Case Study: A Helical Minibinder on the Strand Face of Cas2

The target is the bacterial CRISPR-associated endoribonuclease Cas2, a small protein that works with Cas1 when bacteria store fragments of foreign DNA. The binder is a 90-residue minibinder. Structures and binding outcomes here are all computed from modeled complexes of the two proteins; none is measured.

Target sequence (Cas2): MYLIVSYDVPAKRTEKYRKLLACYLTHLQYSVFAGDLTEVVYRRLRQDINSLYKDTDHLVFIQTDNRRNIHVDILENGMKQEDTSHLGSAIV
Starting binder sequence: MSDEEVERLAAQYADTLRVILRALRRNLPGSIRRKRALLVAVKRRFVRFAKRPAKSRYPGIDLEALERELNRRGDREVRREVAEIEREAQ

A model of the two together, with the target as the first chain:
């Protein structure tokens, strides 16, 4: 899958997210990382983020399955915001 | 929060959005129409998302003004990427 992750976190926490995401993805610009991951590696990334995550942190996950489906997930307070599920499906 | 501060914050979020839209354009297959629809949908969702961290960091922020300005800048970024899609198709 192709994954894009963007974060907006307090300044003292930005380095923690940068180091974590650099293990999985390529830094683009600002607080945006992207790259191709397998489903297994993506689950591992999500577990690592869940361990780091605090209520002060806001993250956006944009992922694609099989190149025809796009899912946009917004993570806040450790919970998936469902208004973004299947956003990039057959409609886009 | 002043109009100038709203403008500055909207510009920062729009810069992030531009990077996201460009990455989607470069890395996703599909027709021009499908890609345009995707970029519009992602822009719409991102603008909605940005209000949450903005309110958290700036409780007195004029969210309506931020959304209006971010939509304006976001639509510009979508148009920029759509033009690039059209150029690549030639």
């Amino acid at each position: 899958m192709y994954l894009i992750v963007s974060y907006d976190v307090p300044a003292k926490r930005t380095e923690k997210y940068r180091k974590l995401l650099a293990c999985y993805l390529t830094h683009l610009q600002y607080s945006v990382f992207a790259g191709d991951l397998t489903e297994v590696v993506y689950r591992r990334l999500r577990q690592d983020i869940n361990s780091l995550y605090k209520d002060t942190d806001h993250l956006v996950f944009i992922q694609t399955d099989n190149r025809r489906n796009i899912h946009v997930d917004i993570l806040e307070n450790g919970m998936k915001q469902e208004d973004t599920s299947h956003l990039g499906s057959a409609i886009v | 929060m002043s109009d100038e501060e709203v403008e500055r914050l909207a510009a920062q979020y729009a810069d992030t959005l531009r990077v996201i839209l460009r990455a989607l354009r470069r890395n996703l297959p599909g027709s021009i129409r499908r890609k345009r629809a995707l970029l519009v949908a992602v822009k719409r969702r991102f603008v909605r998302f940005a209000k949450r961290p903005a309110k958290s960091r700036y409780p007195g922020i004029d969210l309506e003004a931020l959304e209006r300005e971010l939509n304006r800048r976001g639509d510009r970024e979508v148009r920029r990427e759509v033009a690039e899609i059209e150029r690549e198709a030639q």

The site on Cas2 is mostly β-strand. Its middle is nonpolar, with Ile4, Val32, Ile62, Ile70, Val72 and Ile74. Charged target residues surround this: Asp8, Glu76 and Asp83 are acidic, Arg67 and Arg68 basic. Two binder helices cover the site. Helix 1 places Val19, Ile20 and Leu24 on the nonpolar strands, while helix 2 places Phe49 over His58, Leu59, Val60 and Ile74. Each variant below is compared with the parent sequence, meaning the best design so far.

1. The first variant is R45K + P53E, both in helix 2. Binder Arg45 packs on target Asp83 and forms a salt bridge with it; binder Pro53 packs on target His58. Adding R45K + P53E to the binder should make binding much weaker, so the parent sequence stands. The model finds no reliable placement for the variant, and so shows no new contacts. Lysine keeps the positive charge at 45, which may point to the new acid at 53, but the pair is not separated.

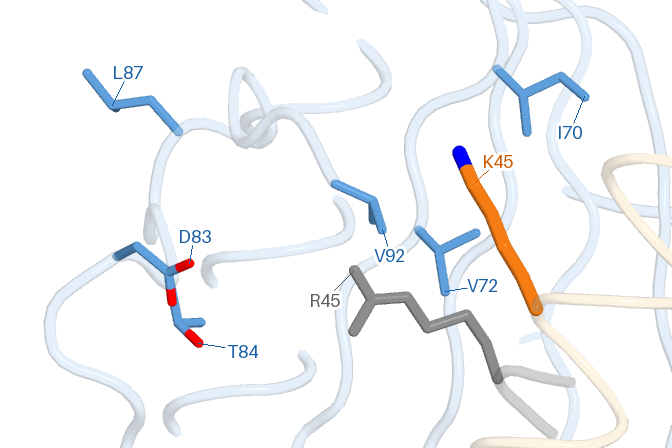
The R45K substitution, with the old side chain gray, the new one orange and target residues including Val72 and Asp83 blue. Dashes in these pictures mark polar contacts in a single prediction; the text goes by what most predictions agree on, which may be fewer bonds.

2. Let's talk about L24I + R57M. Binder Leu24, in helix 1, packs on target Ile4. Binder Arg57, in helix 2, forms a salt bridge with target Asp8 and a hydrogen bond to the backbone of Val9. The pair is predicted to hurt binding badly, and the parent sequence is kept. No dependable pose emerges. Methionine has no charge to offer Asp8, a plausible cause, since L24I is a much milder change.

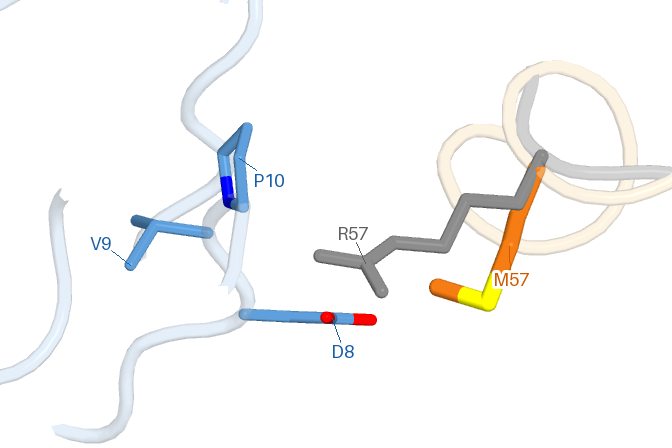
The R57M substitution near target Asp8 and Val9, with the variant laid onto the earlier design's pose.

3. The next variant is A41Y + R52G, in helix 2. Binder Ala41 only grazes target Leu87 and Val92. Binder Arg52 packs on target Glu76, forms a salt bridge with it and hydrogen-bonds to Gln81. Modeling suggests that, upon A41Y + R52G, the binder gains affinity for the target, and the variant becomes the parent sequence. Tyr41 packs on Ile70, Ser85 and Leu87 and hydrogen-bonds to Asp83, while Gly52 keeps only slight contact. The tyrosine's aromatic surface and hydroxyl probably outweigh the lost salt bridge.

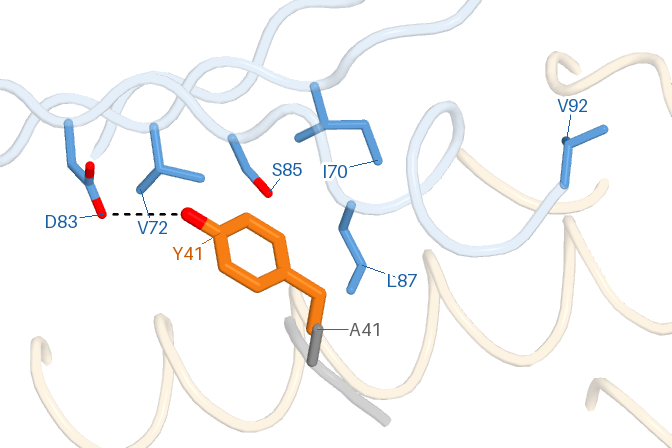
The A41Y substitution among target residues Ile70, Asp83, Ser85 and Leu87.

4. Y41E + R45G alters two neighbors on helix 2. Binder Tyr41 packs on target Ile70, Ser85 and Leu87 and hydrogen-bonds to Asp83; binder Arg45 packs on Val72 and Asp83, with a salt bridge to the latter. Once Y41E + R45G is introduced, the interaction between this binder and the target is expected to weaken greatly, and the parent sequence stays. The binder shifts to a different pose, where Glu41 and Gly45 make only marginal contacts. The likely reason is the joint loss of an aromatic ring and a positive charge.

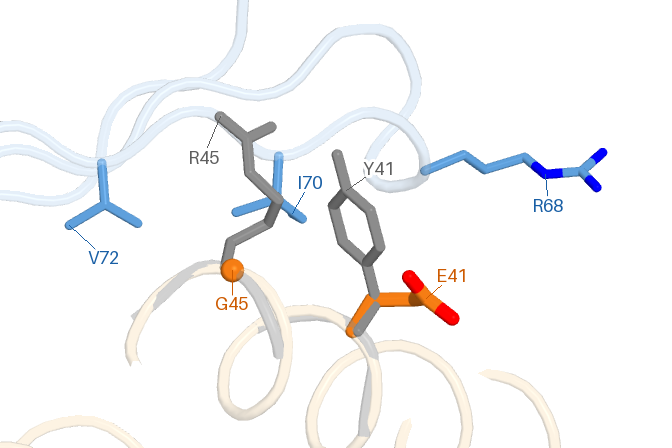
The Y41E and R45G substitutions near target Arg68, Ile70 and Val72, with the old binder laid onto the new pose.

5. Four substitutions come together in P29R + Y41W + R45A + F49Q. In the binder, Pro29, in the loop between the helices, packs on target Arg68. Tyr41 and Arg45 contact Asp83 as before, and Phe49 packs on His58, Leu59, Val60 and Ile74. Adding P29R + Y41W + R45A + F49Q to the binder should make binding much weaker; the parent sequence is unchanged. The model gives no trustworthy pose. Polar glutamine is a poor match for the nonpolar surface under position 49, though any of the four could be responsible.

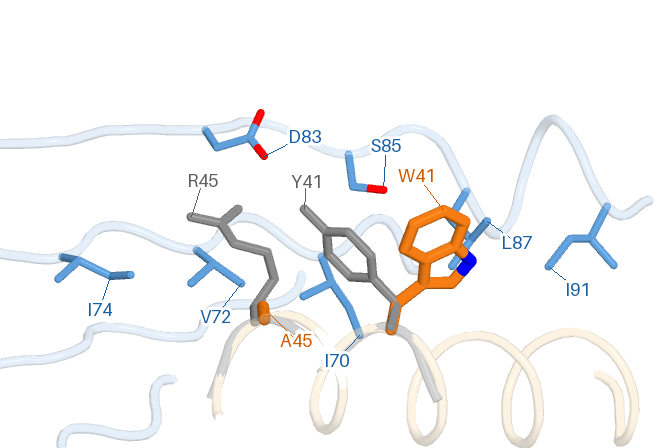
The Y41W and R45A substitutions near target Ile70, Val72 and Asp83, with the variant laid onto the earlier design's pose.

6. Let's talk about T16L + N27F + G30W + R34T. In the binder, Thr16 lies at the margin of target Ser6, Tyr30 and Val32, and Asn27 packs on and hydrogen-bonds to Tyr2. Loop residue Gly30 lies near Arg68. Arg34 packs on Arg68 and Gly88 and hydrogen-bonds to the backbone of Gly88, despite the like charge of Arg68. The set is predicted to hurt binding severely, and the parent sequence remains. Without a settled pose, the contacts cannot explain which change matters; three larger nonpolar side chains may simply fit badly.

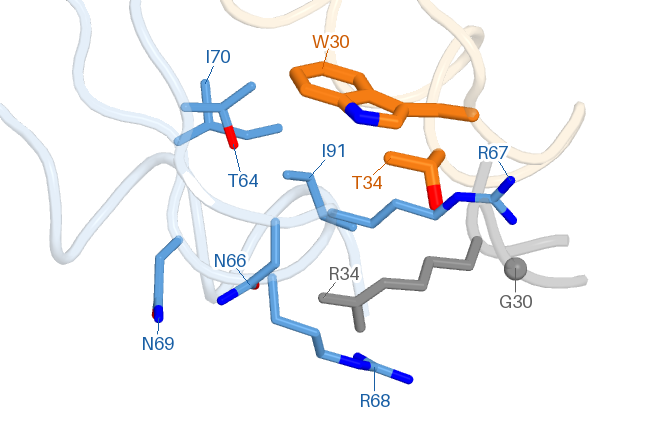
The G30W and R34T substitutions near target Arg67, Arg68 and Asn69.

7. The next variant is T16Y + A23L + V42W + P53Q. Binder Thr16 has its marginal contacts, and Ala23 packs on target Ile4. On helix 2, Val42 packs on Ile62 and Ile70, and Pro53 on Asp8 and His58. Modeling suggests that, upon T16Y + A23L + V42W + P53Q, the binder loses a great deal of affinity for the target, so the parent sequence carries on. Again the binder cannot be placed with confidence. Three of the new side chains are much bulkier, and crowding is a reasonable guess, but no single change can be blamed.

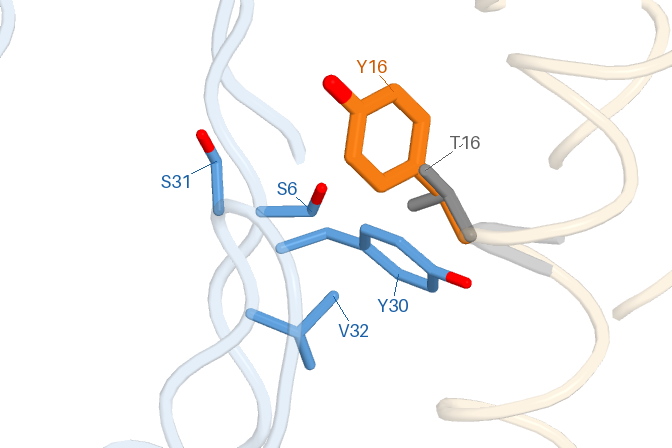
The T16Y substitution near target Ser6, Tyr30 and Val32, with the variant laid onto the earlier design's pose.

8. T16V + V19F + R34E + A37V touches both helices. Besides Thr16 and Arg34, described above, it replaces binder Val19, which packs on target Leu28, Gln29, Tyr30 and Val32, and Ala37, which packs on Ile91. Once T16V + V19F + R34E + A37V is introduced, the interaction between this binder and the target is expected to weaken, and the parent sequence holds. Val16 now packs on Tyr30, but Phe19 reaches only Gln29 and Tyr30, Glu34 packs on Leu87, and Val37 touches nothing steadily. Binder Arg48 gains a salt bridge with Glu76 and a hydrogen bond to Gln81. Lost nonpolar contact at position 19 may contribute to the decline.

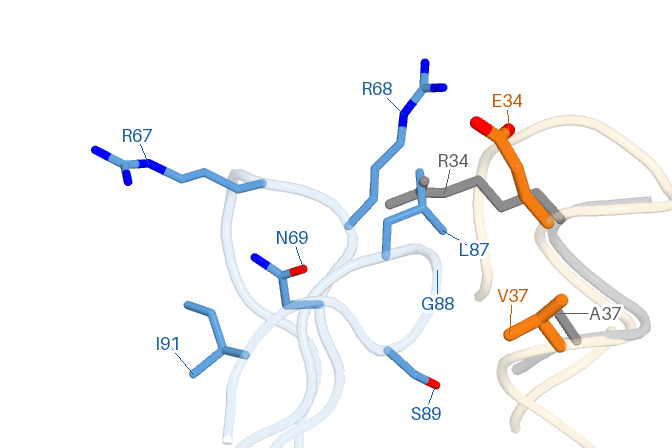
The R34E and A37V substitutions near target Arg68, Leu87, Gly88 and Ile91.

9. V42I + R48E is a smaller change to helix 2. Binder Val42 packs on target Ile62 and Ile70, while Arg48 scarcely meets Gln81. Adding V42I + R48E to the binder should make binding no different, and the parent sequence is retained. Ile42 still packs on Ile62 but not Ile70, Glu48 has no steady contact, and Tyr41 also loses Ile70. Valine and isoleucine are similar in size and polarity, which fits the small effect.

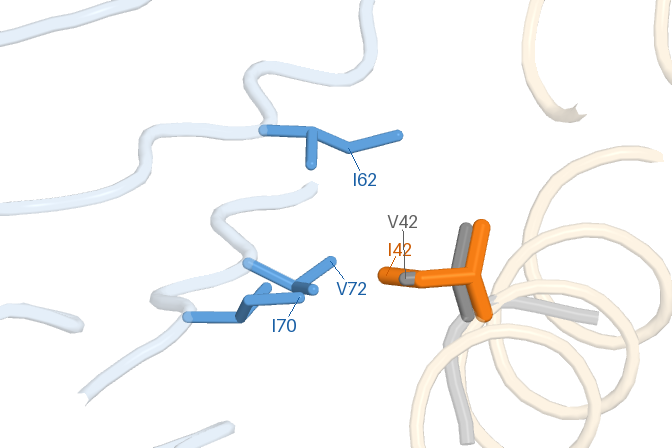
The V42I substitution among target residues Ile62, Ile70 and Val72.

10. Let's talk about D15M + R34E. Binder Asp15, in helix 1, packs on target Tyr30; binder Arg34 has its contacts with Arg68 and Gly88. The pair is predicted to leave binding about the same, and the parent sequence stays in place. Met15 still packs on Tyr30, and Glu34 forms a salt bridge with Arg68. Elsewhere, binder Arg45 loses its packing and salt bridge with Asp83. One ion pair gained and another lost may roughly cancel.

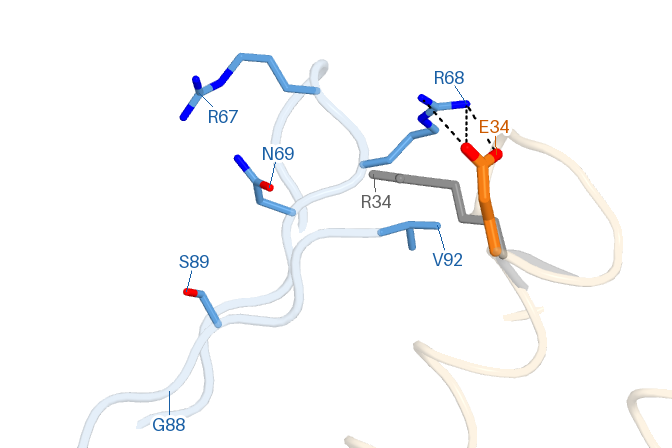
The R34E substitution near target Arg67, Arg68 and Gly88.

11. The next variant is P29R + V40E. Binder Pro29 packs on target Arg68, and Val40, in helix 2, has no steady contact. Modeling suggests that, upon P29R + V40E, the binder gains affinity for the target, and the variant becomes the parent sequence. Arg29 packs on Arg67 and Arg68 and forms a backbone-to-backbone hydrogen bond with Arg67, although the like charges lie close. Binder Asn27 also gains a hydrogen bond to Arg67. Glu40 still touches nothing, so the added loop contacts are the likelier source of the gain.

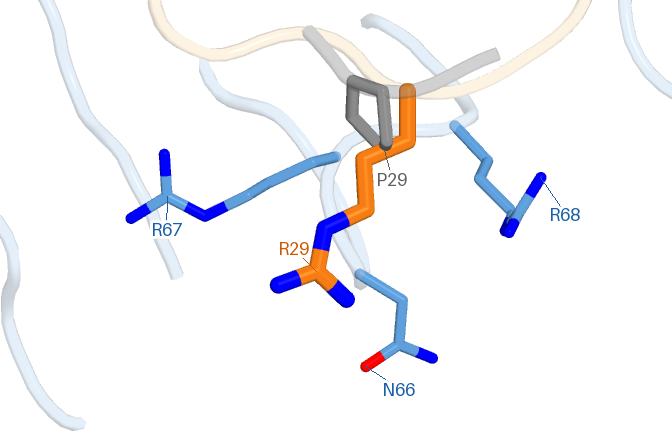
The P29R substitution in the binder's loop, beside target Arg67 and Arg68.

12. R33E + F49L changes two helix 2 positions. Binder Arg33 packs on target Ile91, and Phe49 on His58, Leu59, Val60 and Ile74. Once R33E + F49L is introduced, the interaction between this binder and the target is expected to weaken greatly; the parent sequence persists. Leu49 reaches only Ile74, and Glu33 has no steady contact. Binder Ile20 and Val42 both lose Ile62. Leucine is nonpolar but smaller and not aromatic, which probably leaves part of this surface uncovered.

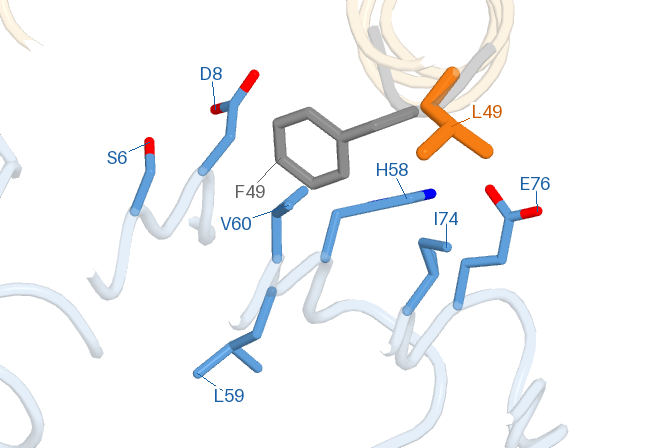
The F49L substitution among target residues His58, Leu59, Val60 and Ile74.

13. N27E + R34S + L38N + R57K spans both helices. Binder Asn27 packs on and hydrogen-bonds to target Tyr2 and Arg67. Arg34 packs on Arg68, Gly88 and Val92, with hydrogen bonds to Asn69 and to the backbones of Arg68 and Gly88. Leu38 packs on Ile70, and Arg57 is only marginally in touch with Asp8. Adding N27E + R34S + L38N + R57K to the binder should make binding tighter, and the variant becomes the parent sequence. Glu27 forms a salt bridge with Arg67, Lys57 one with Asp8, and Asn38 hydrogen-bonds to the backbone of Arg68 while still packing on Ile70. Ser34 has no steady contact. The two new pairs of opposite charges may well compensate for Arg34, though the shares are unknown.

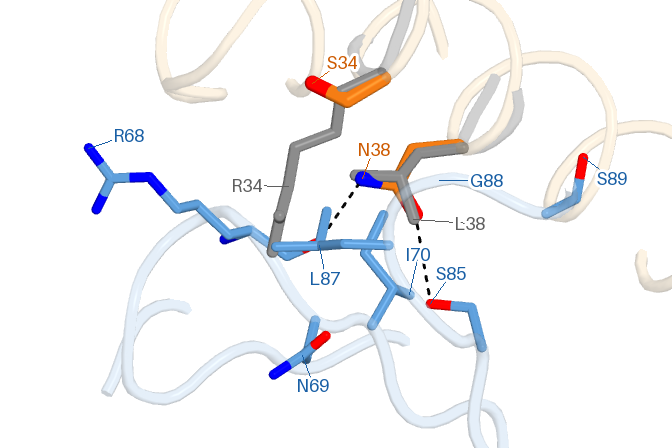
The R34S and L38N substitutions near target Arg68, Ile70 and Gly88.

14. Let's talk about Y13N + D15L + R29G + R45N. In the binder, Tyr13 hydrogen-bonds to target Asp8, Asp15 packs on Tyr30, Arg29 holds Arg67 and Arg68, and Arg45 packs on Val72. The set is predicted to hurt binding badly, and the parent sequence is not replaced. No convincing pose is found. Glycine has no side chain to cover Arg67 and Arg68, one possible cause among four.

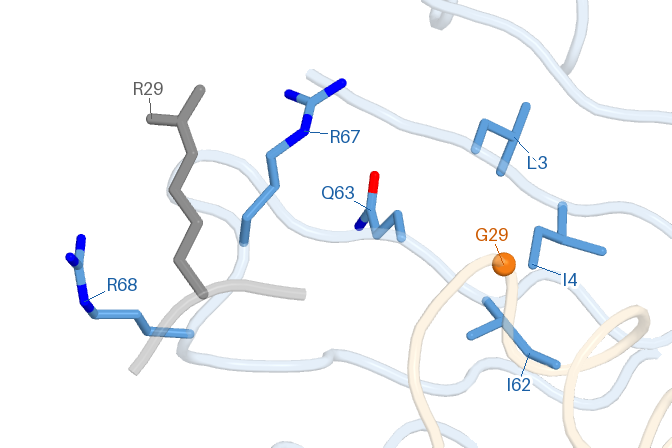
The R29G substitution near target Arg67 and Arg68, with the variant laid onto the earlier design's pose.

15. The next variant is F49K + K57R. Binder Phe49 packs on target His58, Leu59, Val60 and Ile74, and Lys57 forms a salt bridge with Asp8. Modeling suggests that, upon F49K + K57R, the binder loses affinity for the target, and the parent sequence stands. Arg57 keeps the salt bridge and adds a hydrogen bond to the backbone of Val9. Lys49 loses Leu59, and binder Ile20 loses Ile62. A charged side chain suits this largely nonpolar patch less well than an aromatic one, the probable reason.

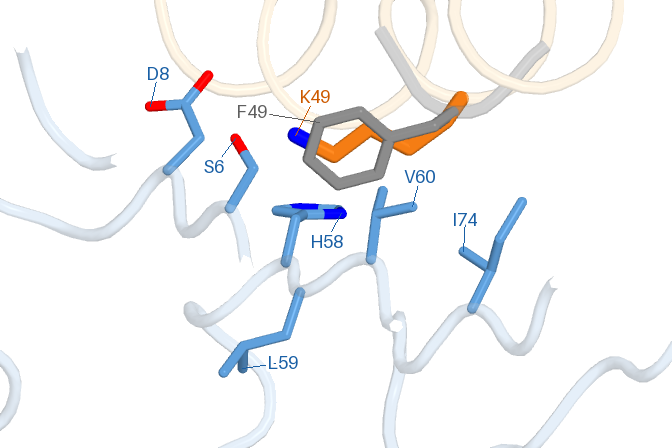
The F49K substitution among target residues His58, Leu59, Val60 and Ile74.

16. R45K + F49P returns to two helix 2 positions. Binder Arg45 packs on target Val72, and Phe49 makes its four contacts. Once R45K + F49P is introduced, the interaction between this binder and the target is expected to weaken, and the parent sequence is kept. Lys45 packs on Val72 and Asp83 and forms a salt bridge with Asp83, yet Pro49 reaches only Ile74, and binder Ile20 loses Ile62. The lost aromatic surface probably costs more than the new ion pair returns.

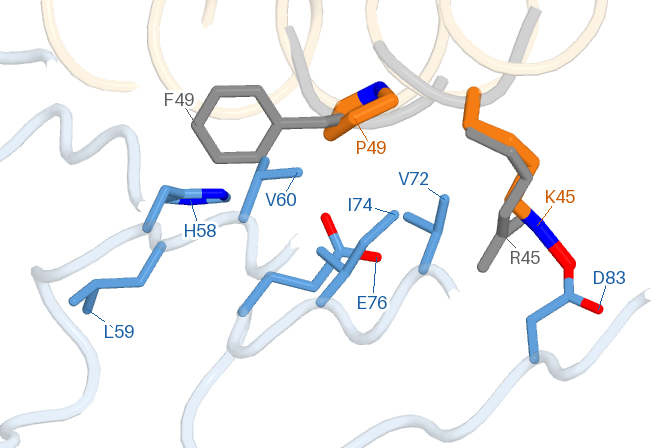
The R45K and F49P substitutions near target Val72, Ile74 and Asp83.

The best design overall is the variant from paragraph 13, predicted to bind far better than the starting sequence.

Best binder sequence: MSDEEVERLAAQYADTLRVILRALRRELRGSIRSKRANLEYVKRRFVRFAKGPAKSKYPGIDLEALERELNRRGDREVRREVAEIEREAQ

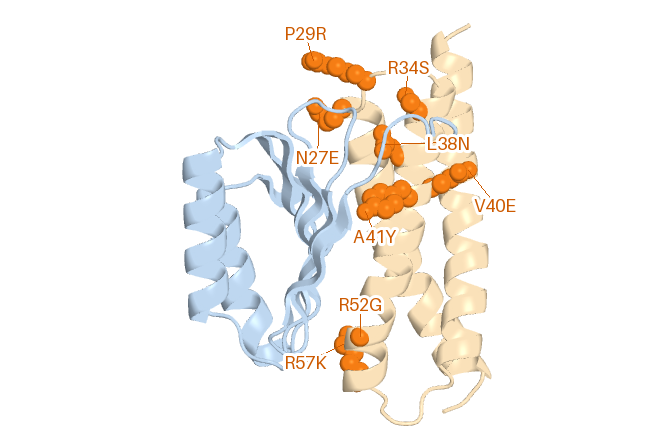
The whole complex, with Cas2 in pale blue, the binder in pale orange and the side chains that differ from the start as orange spheres.

What this target wants from a binder is, first, nonpolar cover for its strands. The predictions favor keeping Val19, Ile20, Leu24 and Val42 on the central patch, and an aromatic ring at 49: glutamine, leucine, lysine and proline there all came with losses, though always beside another change. Tyrosine suits position 41, where it adds a hydrogen bond to Asp83; glutamate and tryptophan appeared only in weaker combinations.

Second, charge should answer charge. A positive side chain at 57 suits Asp8, and glutamate at 27 suits Arg67. Arginine at 29 is favored despite its like-charged neighbors, but it also appeared in one failed combination. Arginine at 34 seems dispensable, since serine was accepted and glutamate once proved neutral. Position 45 is less certain, as every replacement there came with other changes.

What to avoid is bulk added at several positions at once, polar or undersized replacements for Phe49, and trading away broad nonpolar contact for a single salt bridge.